The target is a bacterial cupin domain-containing protein.

Target sequence: MHVGRGRRDGQPSGLRSSTTTGQVWSDIVLDAEGTRAITIFFAPGSRTRWHSHPGGQLIYTVAGEGWIQERGGELVTVGPGDVVWTEPGVEHWHGATDTGLVTQLAVHFGDVDWGDEVTEEDYPTTE

Starting minibinder sequence: GMTKEEFLREIKQLFDEAFRQVAAVEARWGIADPDRADRETHEIYLGFVRAAKPVVERYRASQ

This is the structural model for those sequences.
């Protein structure tokens, strides 16, 4: 059972809003030695903004079903036990499918460069 | 150099081991001693990062 809860609007205890769309919760599991590991809980339809990491990012899917897409690339569906490496500087987004939840452990090295929202027009559907 | 397939295989083994250890800690201490479960879980993830970082560095250097 994973529980990370914000208390109210703008309270950061697990709730993310400025870097995500939809209901997203996170727990910083480790922030040490130039590396951040974050468990992220995505409600259906929710996702990060476009972003990149100068040191790269590992995305391990813990539970549920998720989507990952590099800018200009094809949509990738991930499930439990899948590992994705996003190359340094490659812009991507990740999150839930439009109908399912996903829990991911994201481990990134160094900083983050946040970009634009993945708009409803750009976010895929399972139609 | 190290292929992406070899890289991802090594990393997946480290993730799988870390989550197996976390599951054992939660089963043993999650209810009985949640503070201990949190401390031990933190140590497991720190161990994961320390093991994964050289693998990531080796992969990047081989590209």

All structures and effects on binding described here were inferred by computation, and none was observed experimentally.

The starting design served as the first reference, and the first variant carried Y45F and R50Y in its second helix. Binder Y45 had rested against target V29 and L105, while R50 had formed a salt bridge with target E33. The pair was predicted to be tolerated, and the reference stayed as it was. F45 kept both neighbours, whereas Y50 found no stable partner, suggesting that neither the tyrosine hydroxyl at 45 nor the salt bridge was essential.

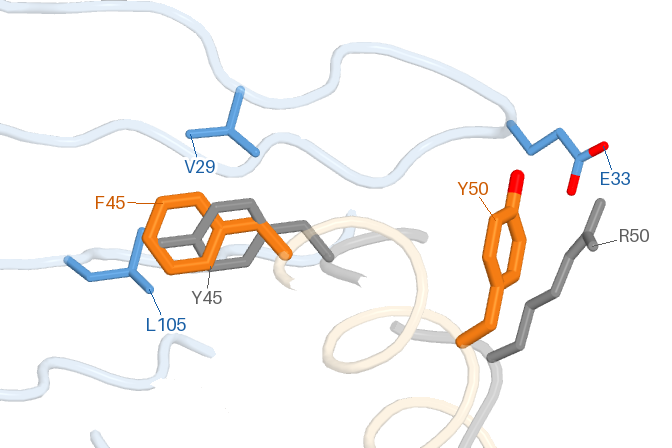
Y45F and R50Y near target V29, E33 and L105, with old side chains in gray, new ones in orange and target residues in blue. The close-ups each come from a single predicted structure, whose polar contacts are dashed; the text goes by what most predictions agree on, which may be fewer bonds.

H42D was next combined with Y59W. Binder H42 had lain against target L30, and Y59 had packed against target W85 while hydrogen bonding to target E87. The modelled interaction was about as strong as before, and neither substitution was kept. D42 only grazed target V29. W59 reproduced both tyrosine contacts, probably because tryptophan also combines an aromatic face with a hydrogen bond donor.

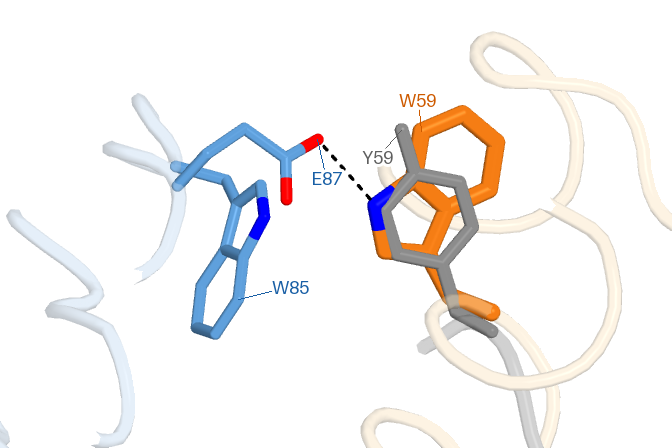
Y59W beside target W85 and E87.

F48M replaced a second-helix phenylalanine that had made only marginal contact with target V107. The modelled interface improved, and this variant became the reference. M48 packed against target L105, although binder F15 lost contact with target V83 and V107, and binder V49 with target T35. The flexible methionine may have fitted this hydrophobic strand surface more easily than a rigid ring.

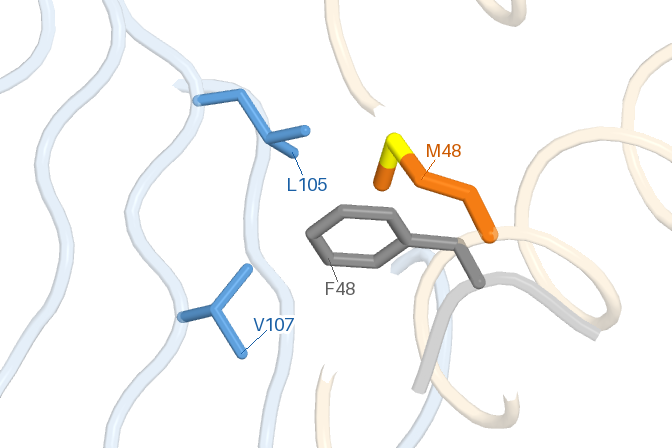
F48M with target L105 and V107.

D38E and V56W were then introduced together. Binder D38 had brushed target R8, and V56 had sat against target W85 and F109. The calculation strongly disfavored the variant, which was dropped. E38 remained peripheral. W56 kept the valine's partners and added packing and a backbone hydrogen bond with target G55, but binder R60 lost its contacts with target G55 and W85. Crowding by the large indole was a plausible cause, though the two substitutions were not separated.

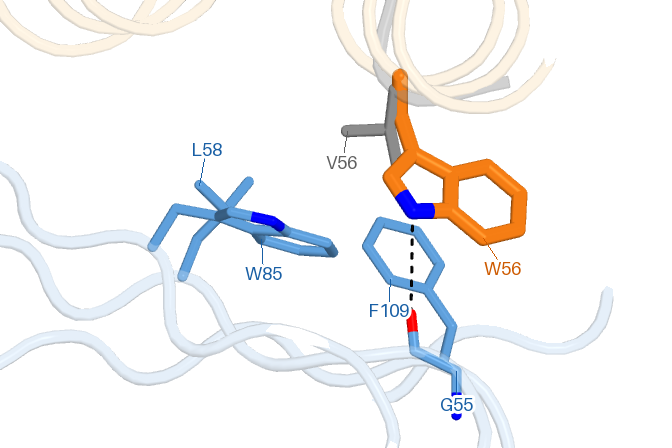
V56W among target G55, L58, W85 and F109.

V56A shortened the same valine next to target W85 and F109. The modelled interface neither improved nor deteriorated, so valine was retained. A56 touched only F109, while binder K4 gained a hydrogen bond to the target W85 backbone and binder K53 gained contacts with target E33 and F109. The site appeared able to accommodate a smaller side chain, perhaps helped by these adjustments.

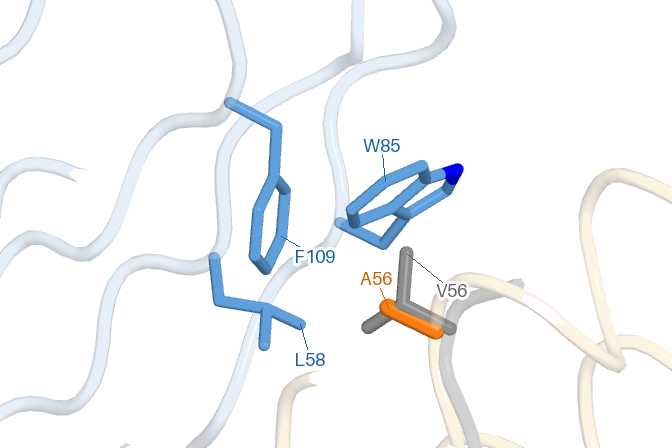
V56A with target L58, W85 and F109.

In the first helix, F15D replaced a ring that had packed against target L58 and Y60. The substitution was predicted to be severely damaging and was rejected. The binder could no longer be placed reliably on the target, so no new contacts could be assigned. Burying a carboxylate against this largely nonpolar patch would probably cost it its hydration with little in return.

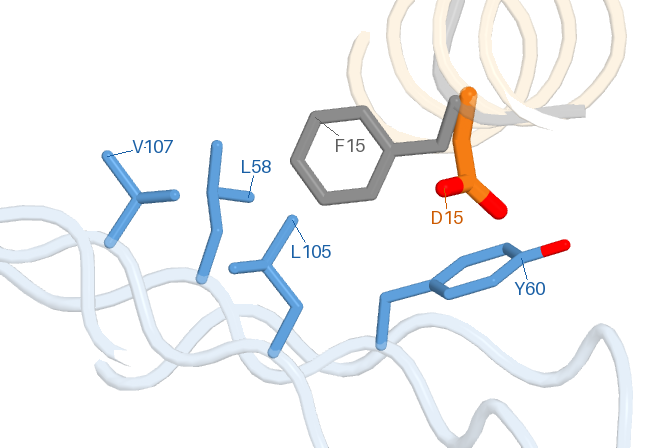
F15D laid onto the earlier design's pose, with target L58, Y60, L105 and V107.

R60Y altered a residue near the binder's C-terminus that had lain against target G55 and W85. The modelled interaction became much weaker, and arginine was kept. The new tyrosine hydrogen bonded to target W85 and E87 and packed against W85 and P88. However, binder F7, M48 and Y59 lost their packing against target L58, L105 and W85, respectively. Accommodating the rigid ring may have cost more across the interface than it gained locally.

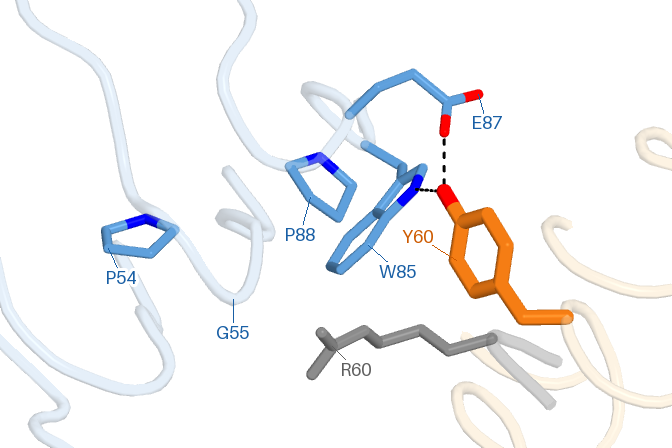
R60Y near target G55, W85, E87 and P88.

I11V trimmed a first-helix side chain in contact with target L58. The variant was level with the reference by the score and was not adopted. V11 still reached L58, and binder F15 regained target V83 and V107, so the extra methyl group of isoleucine seemed dispensable.

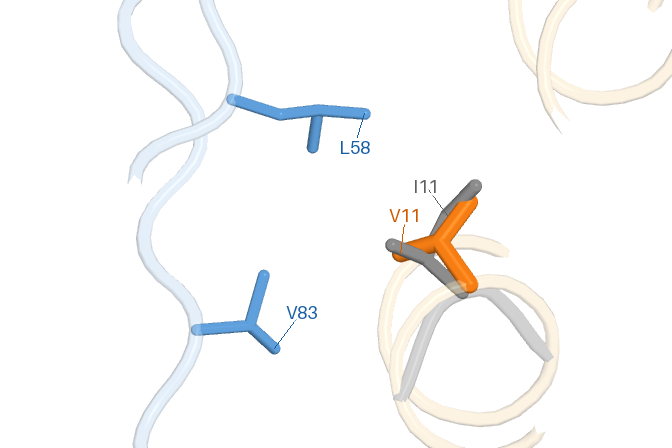
I11V beside target L58 and V83.

K12I replaced a binder lysine that had donated a hydrogen bond to the backbone of target G81. The modelled interface deteriorated sharply, and the substitution was discarded. I12 packed against target V83, but its side chain could not supply the hydrogen bond, and binder M48 lost contact with target L105. The polar link may have positioned the first helix in a way that hydrophobic contact could not.

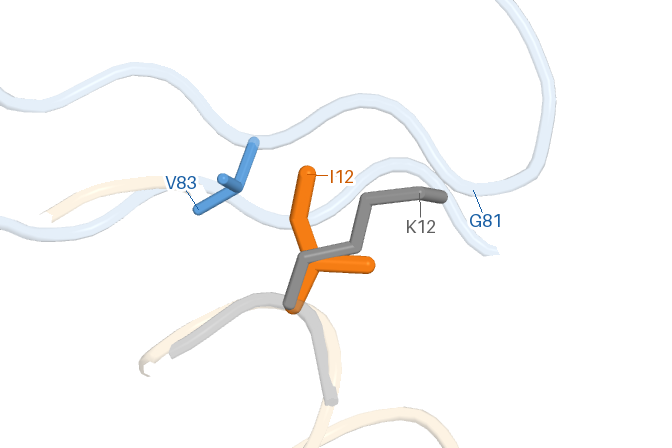
K12I with target G81 and V83.

H42D was then tested alone, in a reference where the histidine hydrogen bonded to the backbone of target V29. It was predicted to be tolerated, without an advantage that would carry it forward. D42 had no persistent contact with the target. As with the earlier paired substitution, this suggested that position 42 contributed little.

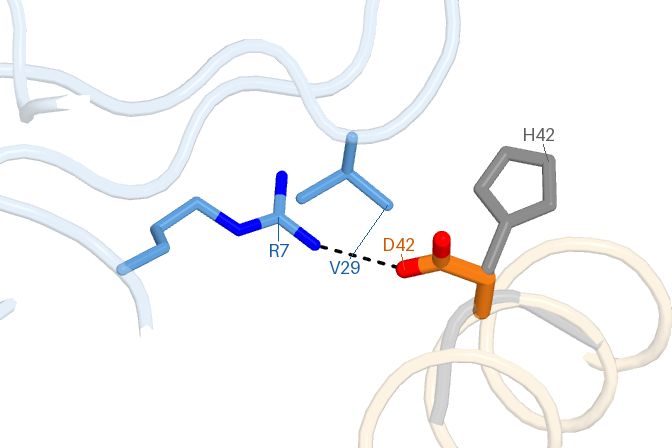
H42D near target R7 and V29.

I11L exchanged the binder isoleucine resting on target L58 for its isomer. The variant was far inferior by the score and was set aside. L11 still contacted L58, but binder F7 no longer did, and binder R60 lost target W85, while a few contacts formed elsewhere. These shifts did not clearly explain so large an effect. Because valine had been tolerated, the site may have preferred a side chain branched at the β-carbon.

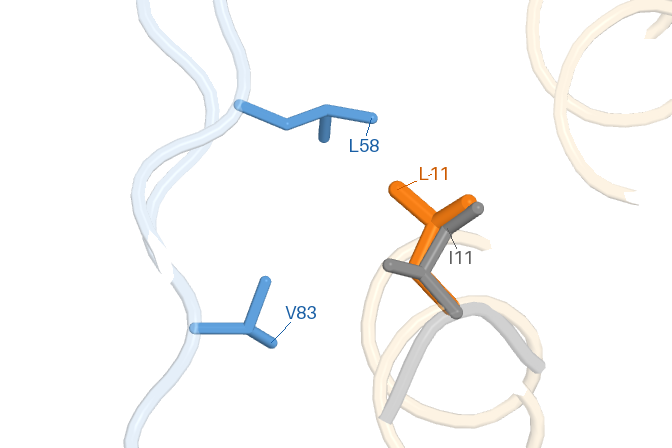
I11L beside target L58 and V83.

Another variant paired T41I with R60M. Binder T41 had lacked a consistent target partner, whereas R60 had contacted target G55 and W85. The calculation favored neither this variant nor the reference, which remained in place. I41 also made no lasting contact, and M60 packed against target W85 and P88. A flexible aliphatic chain thus seemed sufficient at binder position 60, even without a positive charge.

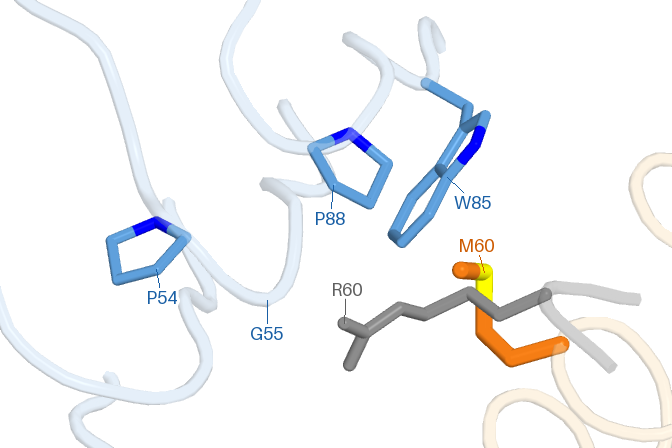
R60M among target P54, G55, W85 and P88.

K4Y and F15G were made together in the first helix. Binder K4 had only skimmed target E87, and F15 had packed against target L58 and Y60. The modelled interaction got stronger, and both substitutions entered the reference alongside F48M. Y4 lightly touched target W85 and E87, and G15 scarcely reached target Y60. Binder I11 now packed against target Y60 and V83 and hydrogen bonded to Y60 through its backbone, while binder D16 lost its hydrogen bond to that tyrosine. Removing the ring may have allowed I11 to settle closer, although this variant alone could not apportion the gain.

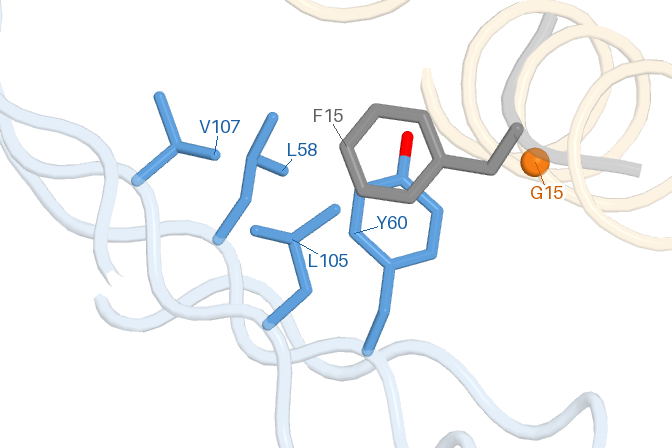
F15G with target L58, Y60, L105 and V107.

G15F then put phenylalanine back in place of the glycine that had grazed target Y60, leaving binder Y4 in place. This was strongly disfavored by the calculation, so the reference kept G15. F15 again packed against target L58 and Y60, and the hydrogen bond from binder D16 returned, but binder I11 lost its new contacts. In this background, the ring apparently prevented a more favorable arrangement around target Y60, and K4Y alone did not account for the preceding gain.

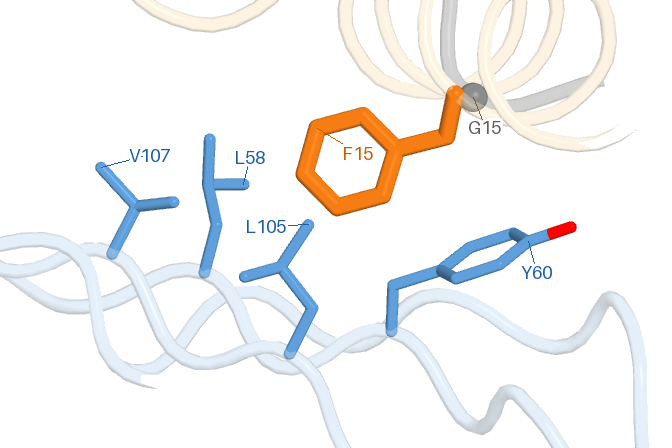
G15F with target L58, Y60, L105 and V107.

D35H was combined with R60E. Binder D35 had made glancing contact with target R8, and R60 had rested on target G55 and W85. The pair was predicted to be highly damaging and was not retained. H35 had no stable partner. E60 touched target P88 but lay close to the negatively charged target E87, and binder Y59 lost its contacts with target W85 and E87. Charge repulsion was a likely cause, given that neutral methionine had been tolerated, but a contribution from D35H could not be excluded.

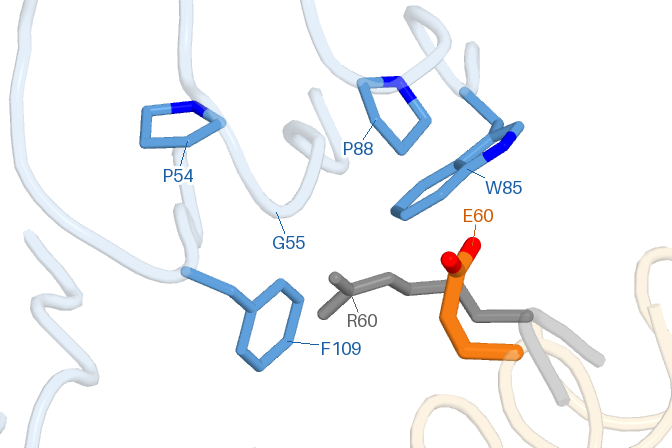
R60E near target G55, W85, P88 and F109.

V49H and K53T altered successive turns of the second helix. Binder V49 had packed against target A37 and V107. Binder K53 had formed a salt bridge with target E33, hydrogen bonded to its backbone and to target T35, and lain against target F109. The modelled interaction became far weaker, and the variant was rejected. No dependable binding arrangement emerged. Placing a larger, polar ring on a hydrophobic patch, removing the lysine's polar network, or both could have been responsible.

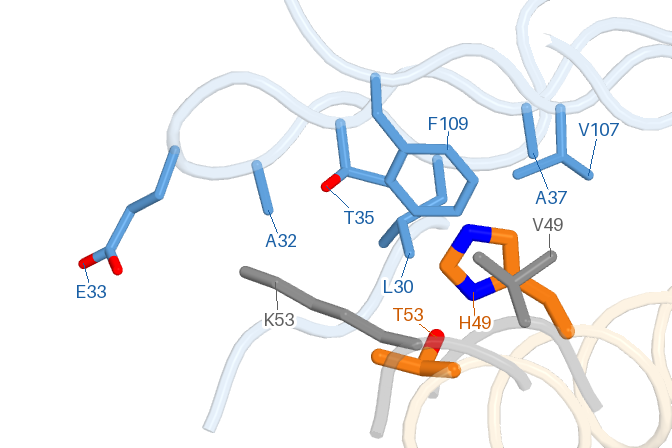
V49H and K53T with target L30, E33, T35, A37, V107 and F109.

G15F was also tested together with F19L. In the reference, binder G15 had hardly touched target Y60, and F19 had packed against target Y60 and V62. The combination was predicted to be advantageous and became the reference. The binder shifted on the target, bringing F15 against target L58, Y60, L105 and V107, and L19 against target Y60 and L105. Binder Y4 packed against target W85 and hydrogen bonded to its backbone, and binder L8 reached target V83, while binder I11 gave up target Y60 and V83. Since G15F alone had been strongly disfavored, the smaller leucine one turn away probably allowed the helix to reposition and seat the ring more fully.

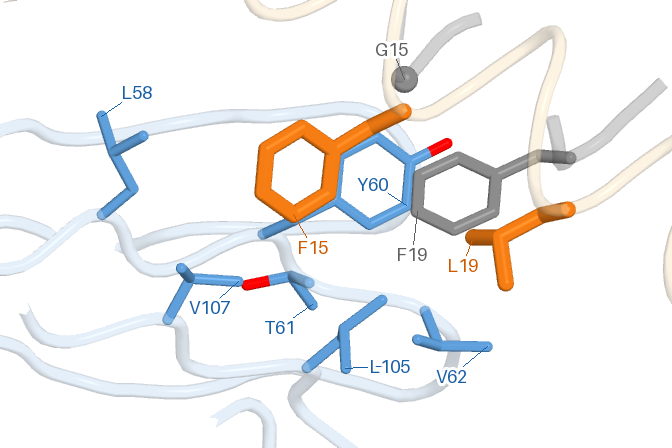
G15F and F19L among target L58, Y60, V62, L105 and V107.

This variant was the best overall. It differed from the starting design by K4Y, F19L and F48M, was far superior to it by the score, and had a confidently predicted interface.

Final sequence: GMTYEEFLREIKQLFDEALRQVAAVEARWGIADPDRADRETHEIYLGMVRAAKPVVERYRASQ

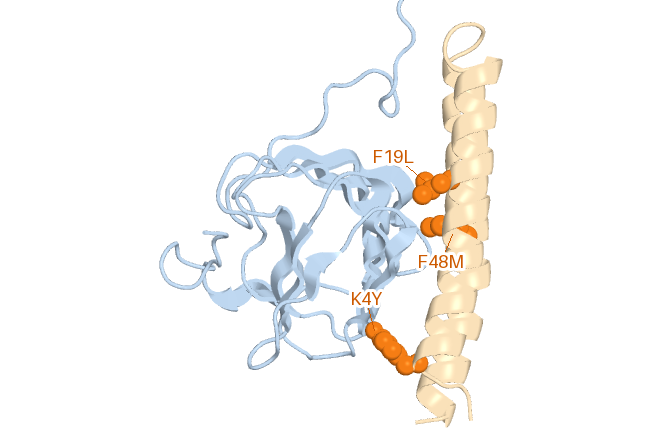
The final complex, with the target in pale blue, the binder in pale orange and the side chains that differ from the start as orange spheres.

Overall, the predictions favored a binder that covered the target's hydrophobic strands around L58, Y60, V83, L105 and V107 with nonpolar side chains of compatible shape. On the binder, this meant β-branched isoleucine or valine at 11, methionine over phenylalanine at 48, and phenylalanine at 15 paired with leucine at 19. Positions 15 and 19 were best chosen together, since glycine at 15 was preferred when Y4 and F19 were present. Around target W85, the favored design had aromatic residues at 4 and 7, a small nonpolar residue at 56 and a long, flexible one at 60.

The calculations also favored keeping binder K12 for the target G81 backbone, and binder V49 together with K53 near target E33 and T35, while binder positions 41, 42 and 50 appeared permissive. They disfavored aspartate at 15, leucine at 11, isoleucine at 12 and tyrosine at 60. Paired substitutions argued, less conclusively, against a bulky residue at 56 and an acidic residue at 60 beside target E87.